Client: My target is a fungal hemerythrin-like domain-containing protein. Where does my 86-residue minibinder sit on it?

Target: MEQEGVPKCDETSKAAAPEKEEQDVPKMSAQEFRVYNRMAEHMDYFHENFRQSWNLLYDACKSNKRPQGMSIRSFLSVGEQFAHHLTIHHTIEEEHIFPVLARKMPAFKAELELLTQHKQIHKGLDKFELYLKQCRSGEKELRLEELKGVMETFGTVLWQHLDDEVKQLRAENMRKYWSVDEMRRMPM

Starting binder: GMERIERILKRLLRFLAKNADLFRRVFRFVIRLIDDVDDDDDDDSEEEREENRERLLQALSFFFNEISFLIGFKIRQIIEEFEEDE

A model of the two together, with the target as the first chain:
């Protein structure tokens, strides 16, 4: 699904290069693939929920119209749920998941791209939460064009991050860093 | 035997205590979601009330799945660490 207003290919980035010439390592068995891909599939489950919430909110902003039958209170609740869940998800990753992966995988180290994306996302997410809080208290009237502007402060980085993390966790990449036995013993 | 199980349980309980703020944050948010549904029931159409209940159930399931993932992740880590120490 292509999302208007947030740059994203409507196809996977796998439309890129053809099959590699060196044919790299021997292909994984189906059982090995499931072991190596387990983390990516798990994270993509959570990430798809974030995409769905983002689309609901952002589509309303683009059309300047709340979803049919949804009250302002319910709409604000969707936004608040999205922000709280994303914060919890990233807190779990930063404190418990990424440190394990960072033992061997540079992409998960504290000063590199994935954690920088978290920081950038949360700067915008803080403004997003504040705006919703002001709307809920009546300090501000909800104006979807204003909300759109706030969402756009972090939307591009969020969508890029949701893809970048899962790309690092895919079986083809995990195999570069972990043996099958290590993956089976990894907390996952 | 029992000494090993006790140490595993201690490690798990310490992990839960160390992350009490995370669990408290989740619980406070869930309570707020429940309160929002109750308020909507007073003012809203039957269709809106049903949709709000569905969203509440989805939110509860989603937070439960996230917490279960973390706890399962930690339990496995603890067990693997004891097996390596053998």
């Amino acid at each position: 699904m292509e999302q208007e207003g947030v740059p994203k290919c409507d196809e996977t980035s796998k439309a890129a290069a053809p099959e590699k010439e060196e044919q790299d390592v021997p292909k994984m068995s189906a059982q090995e693939f499931r072991v190596y891909n387990r983390m990516a599939e798990h994270m993509d489950y959570f990430h798809e929920n974030f995409r769905q919430s983002w689309n609901l909110l952002y589509d309303a902003c683009k059309s300047n119209k709340r979803p049919q039958g949804m009250s302002i209170r319910s709409f604000l609740s969707v936004g608040e749920q999205f922000a709280h869940h994303l914060t919890i998800h990233h807190t779990i990753e930063e404190e418990h998941i990424f440190p394990v992966l960072a033992r061997k995988m540079p992409a998960f180290k504290a000063e590199l791209e994935l954690l920088t994306q978290h920081k950038q996302i949360h700067k915008g997410l803080d403004k997003f939460e504040l705006y919703l809080k002001q709307c809920r208290s009546g300090e501000k009237e909800l104006r979807l064009e204003e909300l759109k502007g706030v969402m756009e402060t972090f939307g591009t980085v969020l969508w890029q991050h949701l893809d970048d993390e899962v790309k690092q966790l895919r079986a083809e990449n995990m195999r570069k860093y972990w043996s099958v036995d290590e993956m089976r013993r990894m907390p996952m | 035997g029992m000494e090993r199980i006790e140490r595993i349980l201690k490690r798990l309980l310490r992990f839960l205590a160390k992350n009490a703020d995370l669990f408290r944050r989740v619980f406070r948010f869930v309570i707020r979601l429940i309160d929002d549904v109750d308020d909507d029931d007073d003012d809203d159409s039957e269709e809106e009330r049903e949709e709000n209940r569905e969203r509440l159930l989805q939110a509860l399931s989603f937070f439960f799945n996230e917490i279960s993932f973390l706890i399962g992740f930690k339990i496995r880590q603890i067990i693997e660490e004891f097996e390596e120490d053998e």

Consultant: Its two helices lie against a mostly helical, histidine-rich surface. All structures and binding outcomes here are computed predictions, not measurements. Substituted residues are the binder's, and the partners they touch are the target's.

Client: What about p.Leu22Ile/p.Leu70Tyr/p.Phe73Gln?

Consultant: Leu22 touches Ile88 and Ile92; Leu70, Ile92 and His96; Phe73, Met39, Ile97, Val100 and Pro187. The variant is a poorer predicted binder. Ile22 trades Ile88 for Thr91 and Tyr70 adds a hydrogen bond to His96, but Gln73 keeps only Pro187. Lost hydrophobic packing may outweigh the gain.

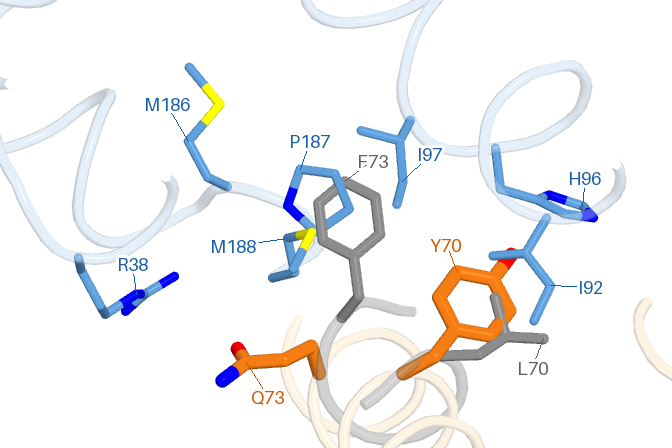
Binder p.Leu70Tyr/p.Phe73Gln near target Ile92, His96, Ile97 and Pro187, with old side chains gray, new ones orange and target residues blue. Dashes in these pictures mark polar contacts in a single prediction; a bond that most other predictions lack is treated as absent in the text.

Client: And p.Glu66Asp/p.Arg76Gly?

Consultant: Glu66 lies against Phe46 and Ile92 and hydrogen-bonds to His89. Arg76 touches Met186, near the similarly charged Arg38. Predicted binding is about unchanged. Asp66 loses Ile92 but keeps the His89 bond, perhaps the more important contact; Gly76 only grazes Arg185.

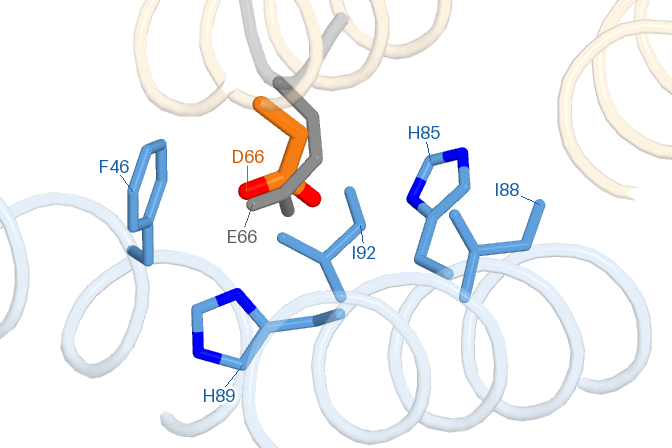
Binder p.Glu66Asp near target Phe46, His89 and Ile92.

Client: What does p.Asn52His/p.Glu66Phe do?

Consultant: Asn52 hydrogen-bonds to Ser74, and Glu66 to His89. This pair is expected to be a much weaker binder. No reliable pose emerges, so blaming either bond is conjecture.

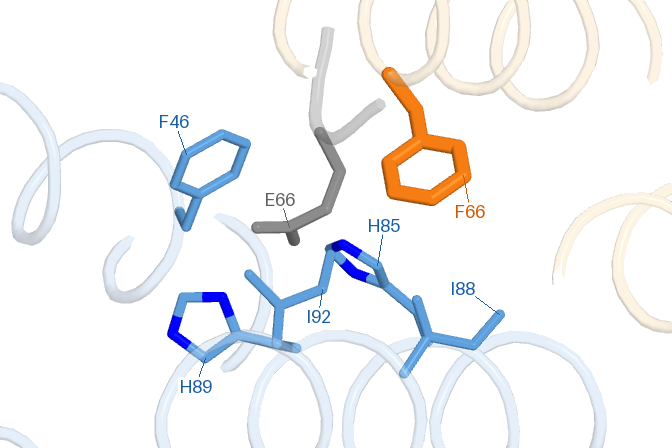
Binder p.Glu66Phe, overlaid on the earlier pose, near target Phe46 and His89.

Client: How about p.Arg55Ala/p.Phe69Tyr?

Consultant: Arg55 brushes Met70, Ser74 and Val78, while Phe69 nestles among His42, Met43, Phe46, Ile97 and Met188. The design is predicted to bind more weakly. Ala55 makes no lasting contact, and Tyr69 loses Met43 and Ile97. A hydroxyl may fit poorly in this greasy pocket, though neither change is isolated.

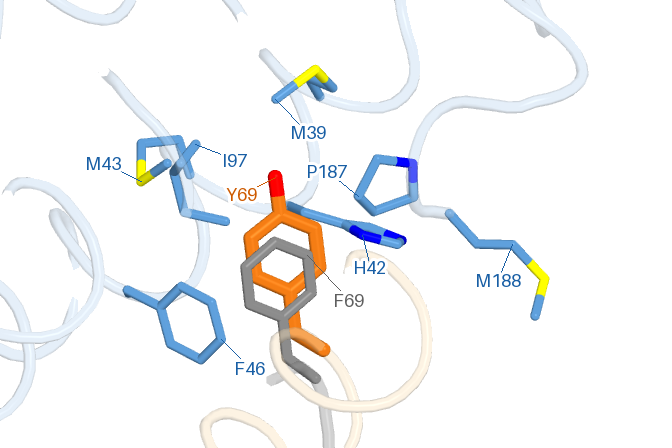
Binder p.Phe69Tyr near target Met43, Phe46 and Ile97.

Client: And p.Arg76Val?

Consultant: Arg76 sits by Met186 and Arg38. Predicted binding stays much the same. Val76 rests against Arg185 instead, so removing the positive charge apparently achieves little here.

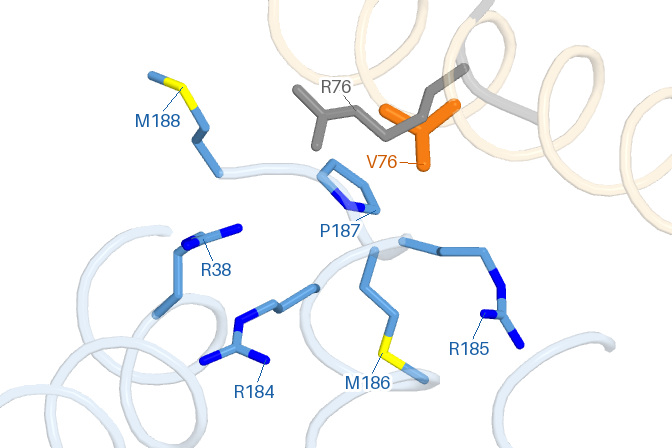
Binder p.Arg76Val near target Arg38, Arg185 and Met186.

Client: What about p.Glu66Val?

Consultant: Glu66 supplies the His89 hydrogen bond. Valine gives a poorer predicted binder. Its pose is uncertain, but its side chain cannot hydrogen-bond, which plausibly matters beside histidine.

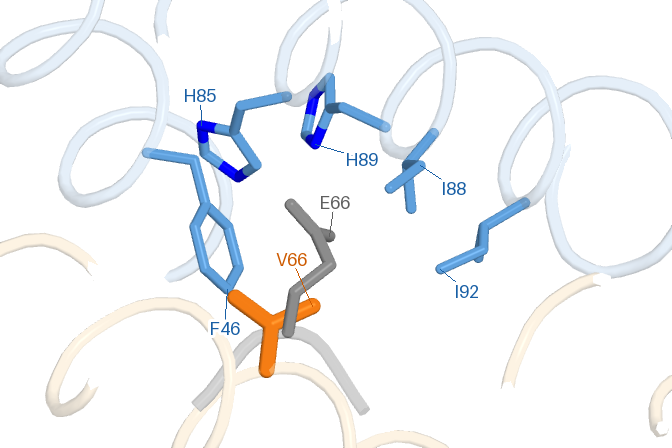
Binder p.Glu66Val, overlaid on the earlier pose, near target His85 and His89.

Client: And p.Phe73Met?

Consultant: Phe73 spans Met39, Ile97, Val100 and Pro187. With methionine, the design is expected to be a weaker binder. Met73 gains His96 but loses Met39 and Val100, suggesting that a flexible hydrophobic chain covers this patch less well than a ring.

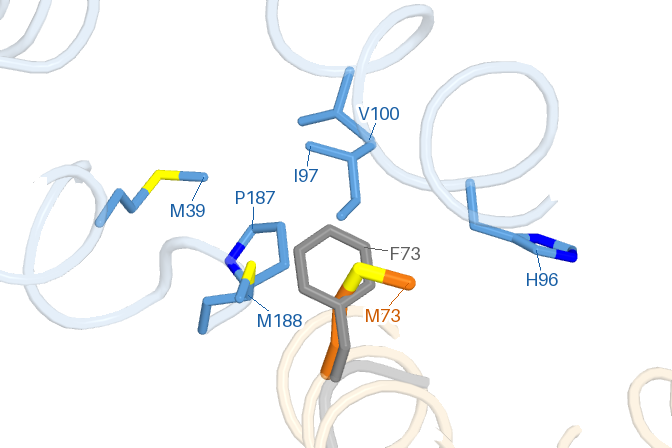
Binder p.Phe73Met near target Met39, His96, Ile97 and Val100.

Client: How does p.Glu51Leu/p.Glu66Arg fare?

Consultant: Glu51 has no stable partner; Glu66 meets Phe46, His89 and Ile92. This variant is predicted to bind more weakly. Leu51 also stays clear, and Arg66 still bonds to His89, but binder Phe69 and Phe73 lose some packing. A hydrogen bond alone seems insufficient; charge or size may count too.

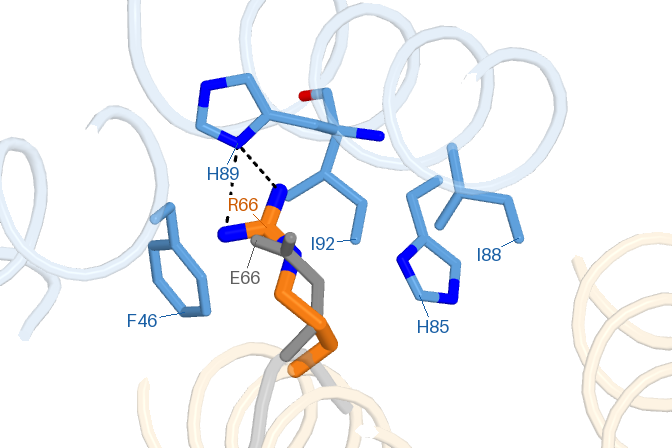
Binder p.Glu66Arg near target Phe46, His89 and Ile92.

Client: And p.Asp40Gln/p.Arg76Gly?

Consultant: Asp40, in the loop, has no regular contact, and Arg76 touches Met186. The result is a better predicted binder and becomes the best design so far. Gln40 and Gly76 merely skim Arg73 and Arg185, respectively. Elsewhere, binder Glu48 bonds to Ser74 and binder Gln77 reaches Val100, but the contacts don't clearly explain the gain.

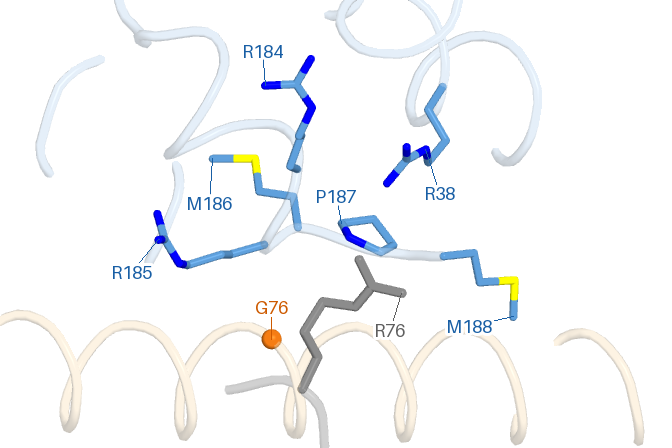
Binder p.Arg76Gly near target Arg38, Arg185 and Met186.

Client: From there, what about p.Phe63Ile?

Consultant: Phe63 leans on His85 and Ile88. This design is predicted to bind more tightly, so the substitution stays. Ile63 touches only Ile88, but binder Arg25 and Phe29 now reach that residue too, and Arg25 bonds to Thr91. The smaller side chain may let the first helix settle closer.

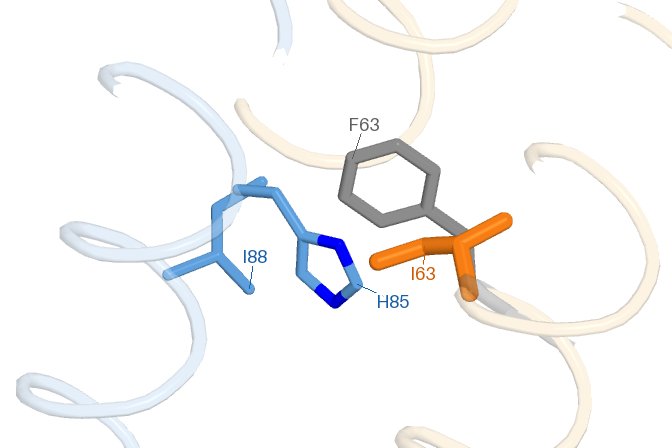
Binder p.Phe63Ile near target His85 and Ile88.

Client: And p.Phe29Ser?

Consultant: Phe29 covers Gln81, His84, His85 and Ile88. Serine makes for a poorer predicted binder. It scarcely reaches the histidines or Ile88, probably leaving bare a surface that the ring buries.

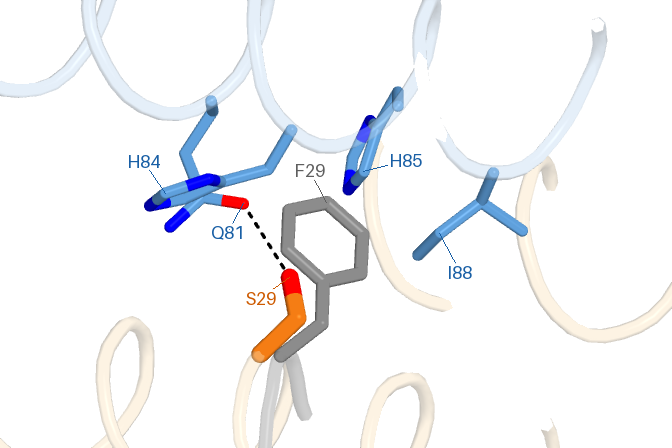
Binder p.Phe29Ser near target Gln81, His84, His85 and Ile88.

Client: What happens with p.Asp36Tyr/p.Leu70Val/p.Phe73Ile?

Consultant: Asp36 hydrogen-bonds to Ser77 and Gln81, Leu70 touches Ile92 and His96, and Phe73 fills its hydrophobic patch. The trio is predicted to bind far more weakly. Tyr36 bonds to Arg73 and Ser74 instead, Val70 keeps both partners, and Ile73 loses Met39, Val100 and Met186. That loss echoes the other replacements of Phe73, although all three substitutions could contribute.

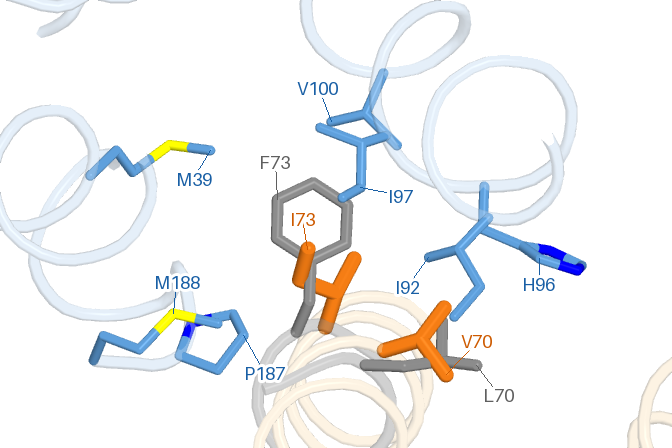
Binder p.Leu70Val/p.Phe73Ile near target Met39, Ile92, His96 and Val100.

Client: And p.Ile63Trp?

Consultant: Ile63 touches just Ile88. The tryptophan version is expected to be a weaker binder. Trp63 adds His84 and a hydrogen bond to His85, yet binder Arg25 loses its bond to Thr91. Bulk here may displace the first helix.

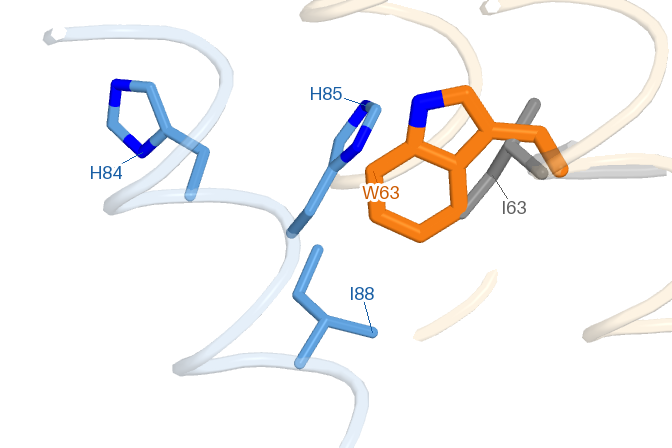
Binder p.Ile63Trp near target His84, His85 and Ile88.

Client: How about p.Gln40Gly/p.Phe62Asn/p.Gly72Asp?

Consultant: Gln40 grazes Arg73, Phe62 contacts Tyr45, Phe46, Asn49, Phe50 and His85, and Gly72 has no steady partner. This step is expected to yield a stronger binder, now the best design so far. Gly40 still grazes Arg73, Asn62 hydrogen-bonds to Asn49, and Asp72 meets Pro187. Binder Glu66 gains His85 and Phe69 gains Met39. Shrinking residue 62 may help its neighbors fit, but the credit cannot be divided.

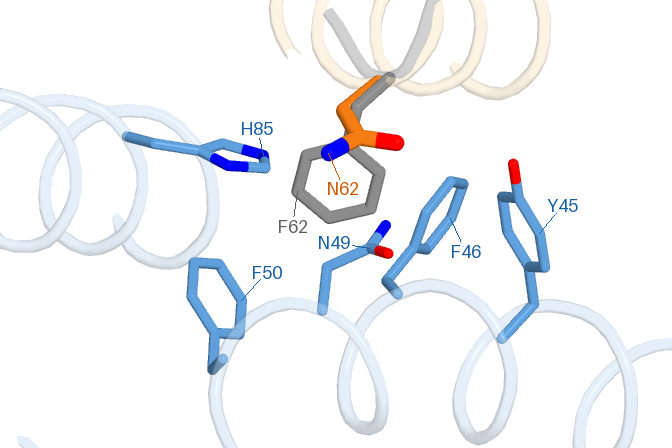
Binder p.Phe62Asn near target Tyr45, Phe46, Asn49 and His85.

Client: And p.Ile63Gln/p.Gln77Met?

Consultant: Ile63 rests on Ile88, and Gln77 on Val100. Together the changes give a poorer predicted binder. Met77 keeps Val100, while Gln63 hardly touches Ile88, and binder Phe29 loses His85 and Ile88. A polar residue probably weakens that hydrophobic cluster, though Met77 may share the blame.

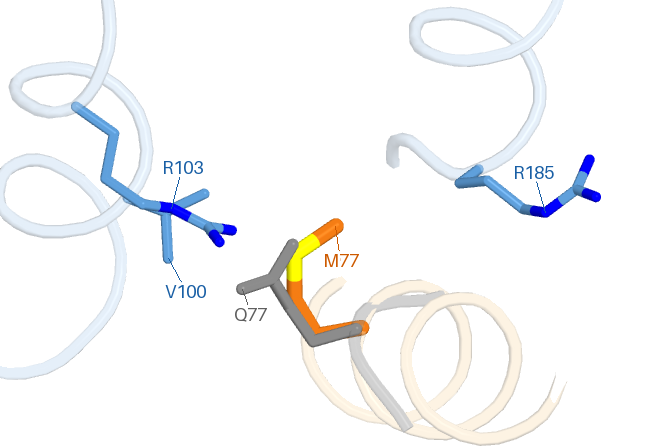
Binder p.Gln77Met near target Val100, Arg103 and Arg185.

Client: Which design comes out best overall?

Consultant: The one carrying p.Asp40Gly/p.Phe62Asn/p.Phe63Ile/p.Gly72Asp/p.Arg76Gly. It is a much better predicted binder than the start, with a confidently modelled interface.

Final binder: GMERIERILKRLLRFLAKNADLFRRVFRFVIRLIDDVDDGDDDDSEEEREENRERLLQALSNIFNEISFLIDFKIGQIIEEFEEDE

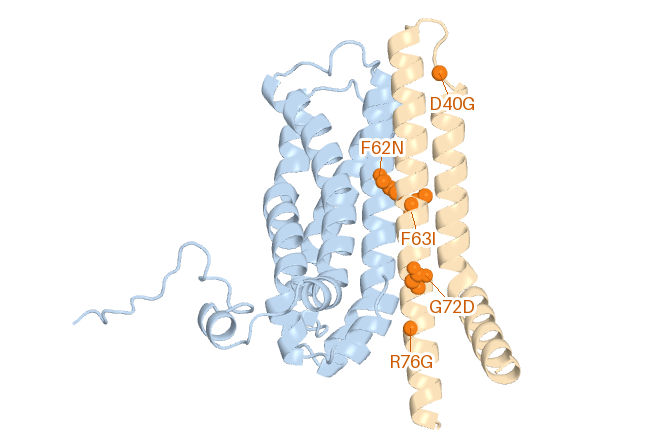
The final complex, with target pale blue, binder pale orange and side chains differing from the start as orange spheres.

Client: So what does this target want?

Consultant: The predictions favor phenylalanines at binder positions 69 and 73, over the target's hydrophobic patch around Met39, Ile97 and Pro187, and at 29, against His84, His85 and Ile88. They favor an acidic residue at 66 facing His89 and a compact hydrophobic one at 63 beside Ile88. Asparagine at 62, bonding to Asn49, belongs to a favorable combination, while position 76 seems tolerant. They argue against trimming those three rings, adding a hydroxyl at 69, putting hydrophobic or positive side chains at 66, and making 63 bulky or polar, though several of these warnings rest on combined substitutions.